# Fitting a helical minibinder to YqfT

The binding site on YqfT, an uncharacterized protein from Bacillus subtilis, poses a problem of mixed chemistry. Its helices display oily and aromatic side chains beside arginines and glutamines, so a partner has to cover nonpolar surface without stranding polar groups away from water. Here a 77-residue, three-helix minibinder was edited against that site, with each step made on the best design so far. All structures and binding effects were computed, and none was measured in a laboratory.

Target sequence: MILFQRIILQRLNQATADDLLKYSKQYGISLTRSQAVEVANLLYGKNVNIFNESERMRLLKQVETITSKETAQTVNELFKQFTS

Starting binder: SDFEEAEQFERIVRKIARELRAAPPGSRRARRARALLRAFLELLRDGLRETRGQPDKRRLRRKIRRIIAYIERVLAQ

Predicted structure:
Amino acid sequence: MILFQRIILQRLNQATADDLLKYSKQYGISLTRSQAVEVANLLYGKNVNIFNESERMRLLKQVETITSKETAQTVNELFKQFTS
Amino acid sequence: SDFEEAEQFERIVRKIARELRAAPPGSRRARRARALLRAFLELLRDGLRETRGQPDKRRLRRKIRRIIAYIERVLAQ
């Protein structure tokens, strides 16, 4: 696994609700604390590999259900910046 | 290779810097571009830390340092 992909995946695997709230404010994404907790449960300790298309799309569908189509689309665009 | 990954990051960073320059000051687009540049900056600094003291990674570290300097200049503007 190449250097920066490994670093990104490690950060996602350790992401807490507080981390997600900080990131959402930084990126201008609307995210409530309740939503942040639910999304963090999808990531923390789950070893989700966003560089794998199937795993990424599964995660985004779950995020859409927790938040909205608009939010999931914004998150997908952010992932594309790192997965291209 | 790690070096090819850094070259890819450099291309992405330069694209985001162009988007920031084109965006109205204080806009949502400008804030998002700055946030992405800061995210890349943190990742690149982590990359330097992860490769510290590895002689075979000297070329990679030089590349990473150049990208960091570029981002710092862009964010200072």

At the start, binder F9, L44 and I64 gathered around target F4, while binder F40 and L43 lay against target F82. Binder D2 and E5 hydrogen-bonded to the backbone near the target's N-terminus, and acidic residues on binder helix 2 paired with target R6 and R11.

## Step 1: E to I at position 5, F to Y at position 9, E to W at position 42

With these edits, predicted binding was about unchanged relative to the starting design, which was retained. On binder helix 1, I5 still touched target I2 and F4 but lost glutamate's backbone hydrogen bonds, while Y9 added one to target F82. On helix 2, W42 exchanged a salt bridge with target R11 for packing against target Y23 and Q26. Gains and losses may have cancelled.

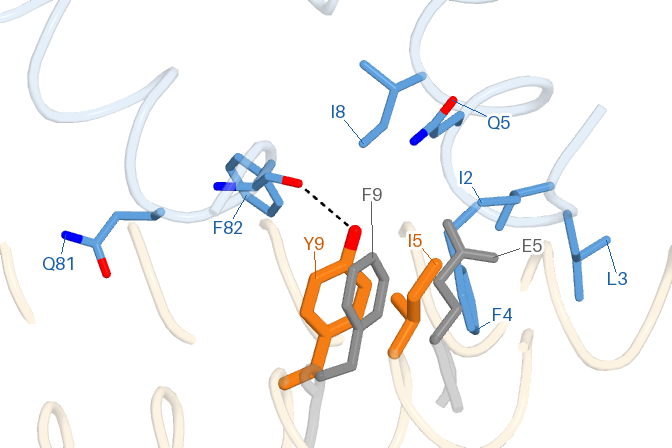
E to I at position 5 and F to Y at position 9 near target I2, F4 and F82, with old side chains gray, new ones orange and target residues blue. Throughout, dashed lines are the polar contacts of just the one model drawn; the text goes by what most predictions agree on, which may be fewer bonds.

## Step 2: D to E at position 46, E to R at position 50

Against the target, this variant was predicted to perform better than the best design so far, and both helix 2 edits were carried forward. Binder E46 preserved aspartate's contacts with target I7 and R11. Binder R50 still lay along target L3 and I7, but traded a salt bridge with target R6 for a hydrogen bond to target Q10. The longer side chains may have spanned this patch more comfortably, despite placing like charges close together.

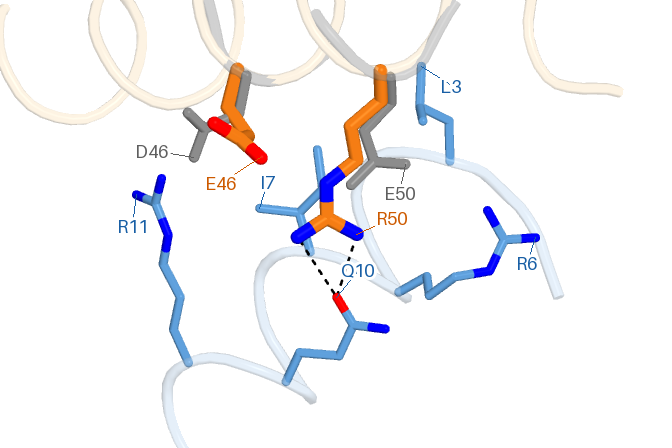
E to R at position 50 and D to E at position 46, with target L3, R6, I7, Q10 and R11.

## Step 3: L to A at position 44, L to A at position 60

When these edits were applied, binding was expected to weaken sharply, and they were discarded. Binder L44 on helix 2 had rested against target F4, which alanine scarcely reached. Position 60 on helix 3 lost its faint contact with target L3. Shortening both leucines probably left a gap at the interface and may also have loosened the binder's core.

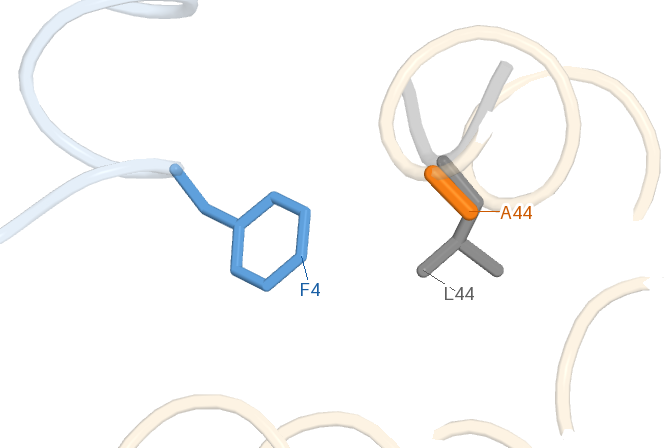
L to A at position 44 beside target F4.

## Step 4: E to Y at position 5, L to I at position 36

This pair was roughly binding-neutral in the prediction and was not kept. Binder Y5 covered target I2, F4 and Q5, replacing glutamate's backbone hydrogen bonds with one to the backbone of target F82. On helix 2, binder I36 stayed against target Y27 and also reached target L78. Added packing plausibly offset the lost polar contacts.

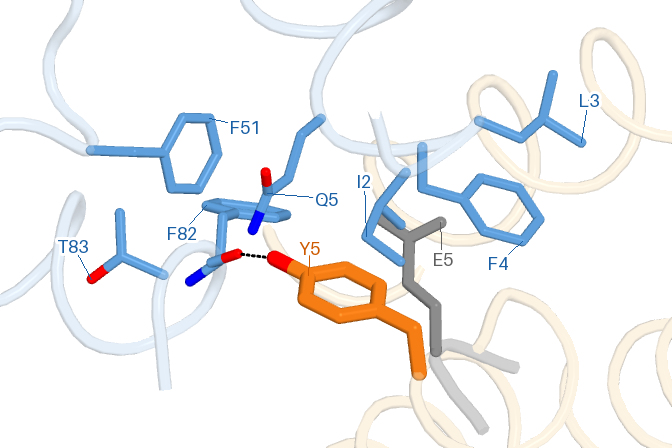
E to Y at position 5 among target I2, F4, Q5 and F82.

## Step 5: S to L at position 1, F to V at position 9

Here predicted binding was greatly weakened relative to the best design so far, and the edits were dropped. Binder S1, at the chain's tip, had only grazed target I2, whereas binder F9 had pressed against target F4. Valine is shorter and less suited to a helix, which may have mattered, but the variant could not be placed reliably enough to read its contacts.

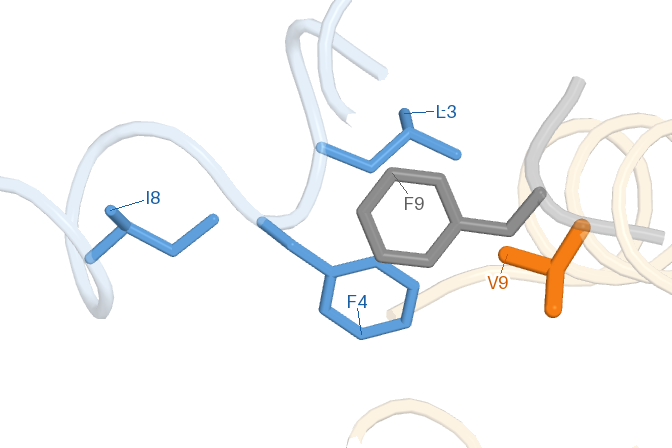
F to V at position 9, with target L3, F4 and I8.

## Step 6: S to F at position 1, E to F at position 5, E to G at position 42

Against the target, this variant was modelled as performing far worse than the best design so far and was rejected. It removed the carboxylates through which binder E5 met the target backbone and binder E42 met target R11. Both had been replaced without a net penalty in step 1, so the phenylalanines or a helix-loosening glycine may have been responsible. The pose was too uncertain to say.

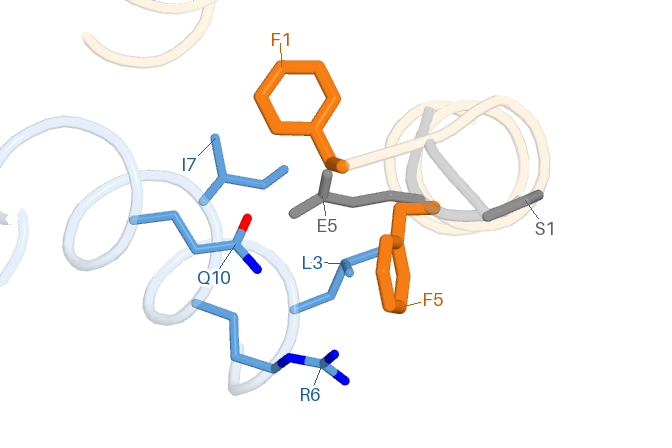
E to F at position 5 and S to F at position 1 near target L3, R6, I7 and Q10, with the old binder laid onto the new pose.

## Step 7: S to L at position 1, I to M at position 64

Once these edits were made, the hold on the target was expected to weaken greatly, so neither was kept. Binder L1 only brushed target I2, as serine had, and M64 on helix 3 still met target F4. Nearby, binder D2 lost its contacts with target L3, and binder E5 shifted toward target M1. That rearrangement may have been costly, but the edited residues' own contacts do not explain the drop.

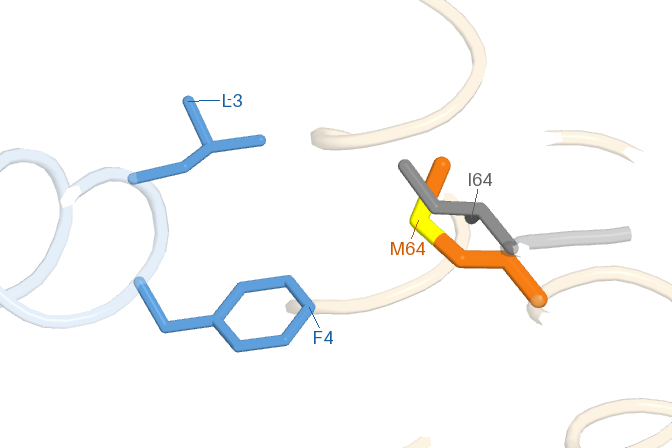
I to M at position 64 beside target L3 and F4.

## Step 8: F to Y at position 9, I to V at position 12, R to E at position 52

This combination was a predicted gain for binding and became the best design so far. Binder Y9 kept a ring against target F4 while also packing against target F82 and hydrogen-bonding to its backbone, something phenylalanine's side chain cannot do. Binder V12 on helix 1 remained marginal, loop position 52 stayed clear of the target, and binder K15 gained a hydrogen bond to target Q81. Tyrosine is a tempting explanation, but it was not isolated and brought no net gain in step 1.

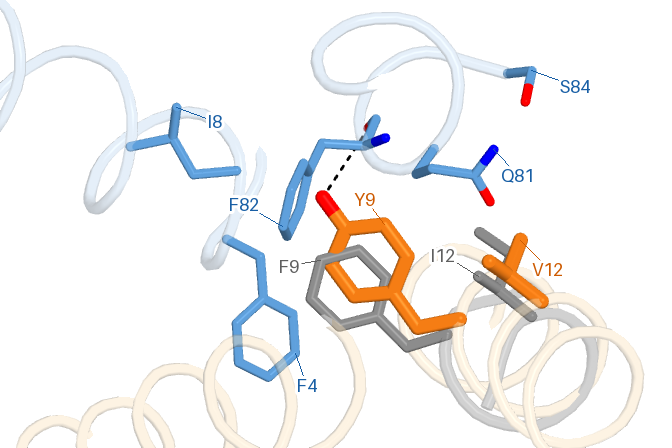
F to Y at position 9 and I to V at position 12, with target F4, Q81 and F82.

## Step 9: A to F at position 39, R to E at position 50

For this pair, computed binding was weakened relative to the best design so far, which stayed in place. Binder F39 on helix 2 reached target F82, which alanine had hardly touched, but binder Y9 lost its hold on that residue, suggesting competition between the rings. Binder E50 regained the salt bridge with target R6 and lost the bond to target Q10. Pairing opposite charges did not guarantee a better design.

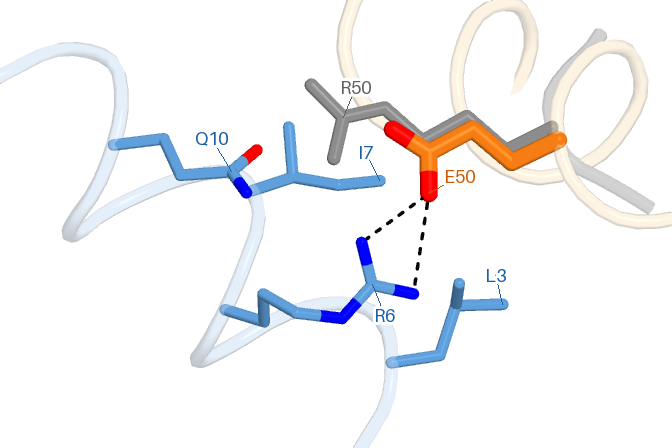
R to E at position 50, with target L3, R6, I7 and Q10.

## Step 10: Q to R at position 8, Y to F at position 9, K to R at position 15

Against the target, this helix 1 variant was predicted to perform on par with the best design so far and was set aside. Binder R8 lost glutamine's hydrogen bond to target S84, F9 kept target F4 but released target F82, and R15 preserved the bond to target Q81. The tyrosine hydroxyl therefore seemed dispensable in this setting.

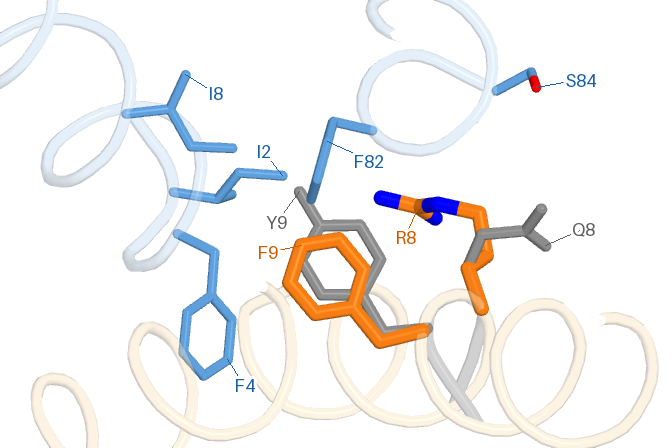
Y to F at position 9 and Q to R at position 8, with target I2, F4, F82 and S84.

## Step 11: Q to T at position 8, Y to I at position 9, A to G at position 39

When these edits were introduced, binding was expected to weaken substantially, and none was retained. Binder I9 still touched target F4 but no longer target F82, T8 lost the bond to target S84, and G39 only skimmed target Y27. Losing the ring may have hurt, and all three replacements can make helices less stable.

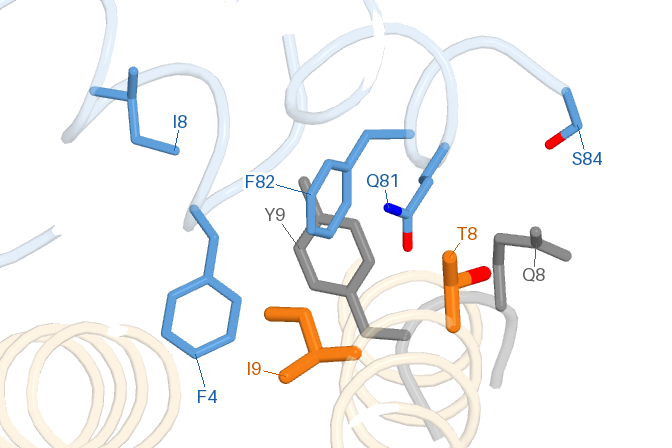
Y to I at position 9 and Q to T at position 8 near target F4, Q81, F82 and S84.

## Step 12: V to K at position 12, R to E at position 45

These edits were a computed gain for binding, and both were carried forward. Where valine had hardly reached target Q81, binder K12 hydrogen-bonded to the backbone of target Q81 and S84, although binder Y9 and K15 lost their hydrogen bonds. A long, positive side chain plausibly suits the exposed carbonyls at a helix's C-terminal end. Position 45 on helix 2 made no lasting target contact in either form, but its charge reversal could have contributed.

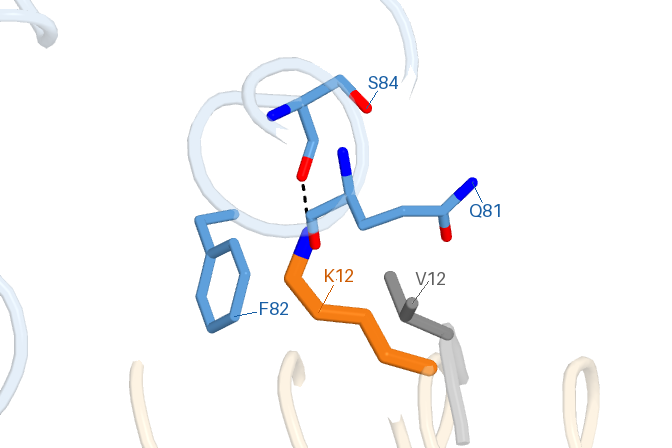
V to K at position 12 beside target Q81, F82 and S84.

## Step 13: L to V at position 43, L to Y at position 44, R to I at position 50

With these helix 2 edits, modelled binding was essentially unchanged relative to the best design so far, which was retained. Binder V43 kept target F4, I7 and I8 but lost target F82, and Y44 still covered target F4. Binder I50 lay against target L3 and I7 without bonding to target Q10, suggesting that nonpolar coverage could serve there in place of arginine.

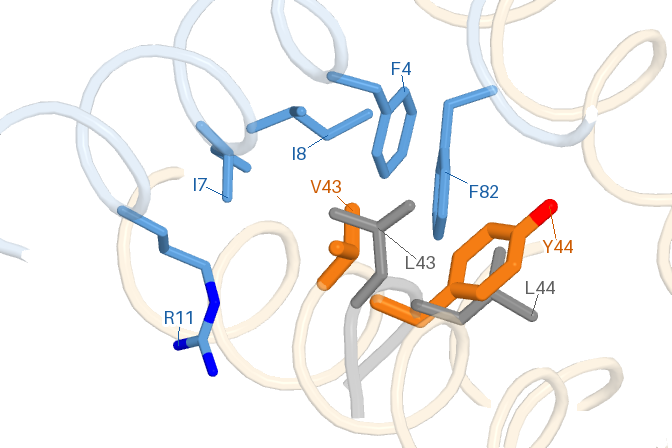
L to V at position 43 and L to Y at position 44, with target F4, I7, I8 and F82.

## Step 14: F to Y at position 3, A to I at position 39, R to E at position 73

Against the target, this variant was expected to roughly match the best design so far and was not adopted. Binder positions 3 and 73, on helices 1 and 3, stayed off the interface. Binder I39 reached beyond alanine to pack against target Y23 and F82, but binder Y9 and L36 lost contact with target F82. The added bulk seemed merely to redistribute packing.

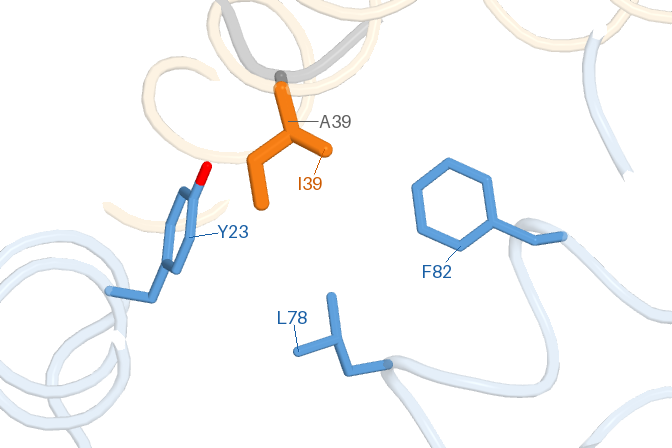
A to I at position 39 among target Y23, L78 and F82.

## Step 15: Y to K at position 9, K to V at position 12

When this pair was applied, binding was predicted to weaken severely, and it was discarded. Binder K9 retained target F4 but lost target F82, while V12 replaced lysine's backbone hydrogen bonds with packing against target F82 and S84. Valine had been acceptable in step 8, so exchanging a ring for a charge in oily surroundings was the likelier main cost.

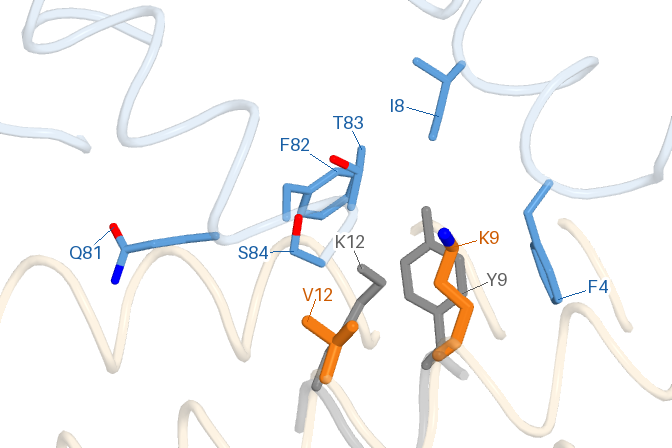
K to V at position 12 and Y to K at position 9, with target F4, Q81, F82 and S84.

## Step 16: K to T at position 12, A to T at position 39, D to G at position 56

This set was predicted to be about binding-neutral and was left behind. Binder T12 rested against target Q81 without lysine's hydrogen bonds, and loop position 56 remained out of contact. Binder T39 met target F82 and bonded to target Y27, while binder K15 regained its bond to target Q81, perhaps compensating.

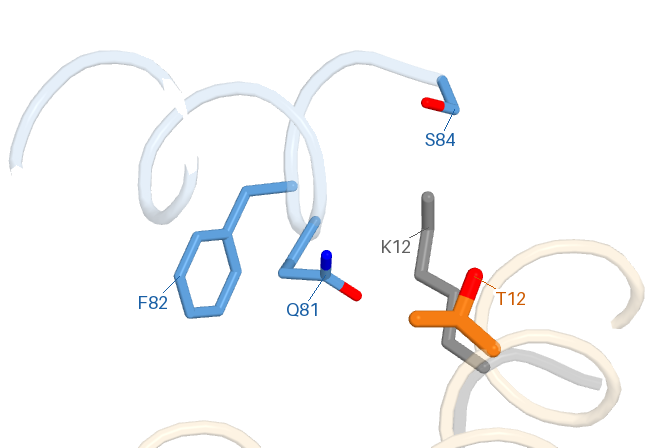
K to T at position 12 beside target Q81, F82 and S84.

## Step 17: D to L at position 2, L to M at position 44, T to I at position 51

For these edits, predicted binding was about level with the best design so far, so they were not kept. Binder L2 on helix 1 gave up a backbone hydrogen bond to target L3 for broader packing across target M1, I2 and L3, apparently an even trade. On helix 2, binder M44 and I51 maintained the contacts with target F4 and L3, respectively.

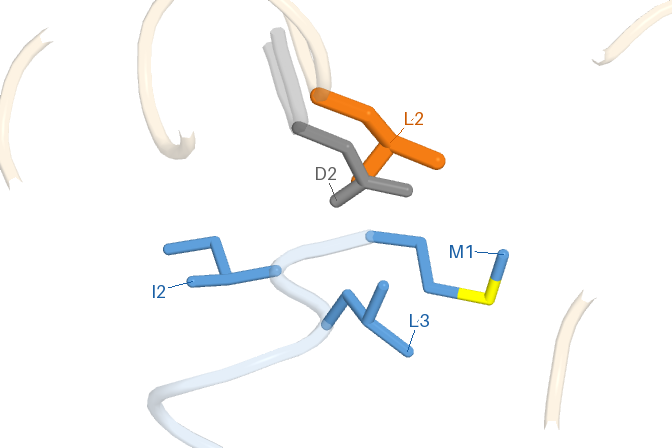
D to L at position 2, with target M1, I2 and L3.

## The resulting design

The overall best design came from step 12 and was predicted to bind far better than the start. It carried Y9, K12, E45, E46, R50 and E52.

Final binder: SDFEEAEQYERKVRKIARELRAAPPGSRRARRARALLRAFLELLEEGLRRTEGQPDKRRLRRKIRRIIAYIERVLAQ

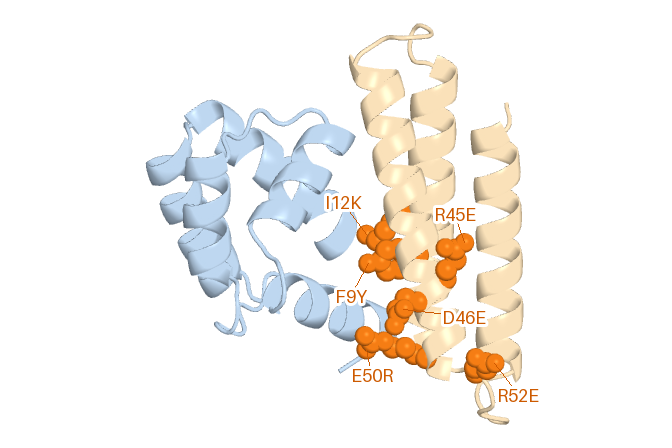
The whole final complex, with the target pale blue, the binder pale orange and side chains that differ from the start as orange spheres.

## What YqfT wants from a binder

The predictions favored a nonpolar center, with binder positions 9, 43, 44 and 64 around target F4, and positions 9, 36, 40 and 43 against target F82. They preferred an aromatic ring at position 9 and a substantial side chain, such as leucine, methionine or tyrosine, at position 44.

At the rim, the favored design offered hydrogen bonds to both ends of the target backbone, through acids at binder positions 2 and 5 and lysine at 12, though alternatives with other contacts held level. Along target I7, it used glutamate at binder position 46 and arginine at 50, where isoleucine was also tolerated.

The predictions disfavored variants with valine, isoleucine or lysine at binder position 9, alanines at 44 and 60, glycine at 39 or 42, large oily residues at 1, or phenylalanine at 39 paired with glutamate at 50. Because edits always came in groups, each of these preferences remains an inference.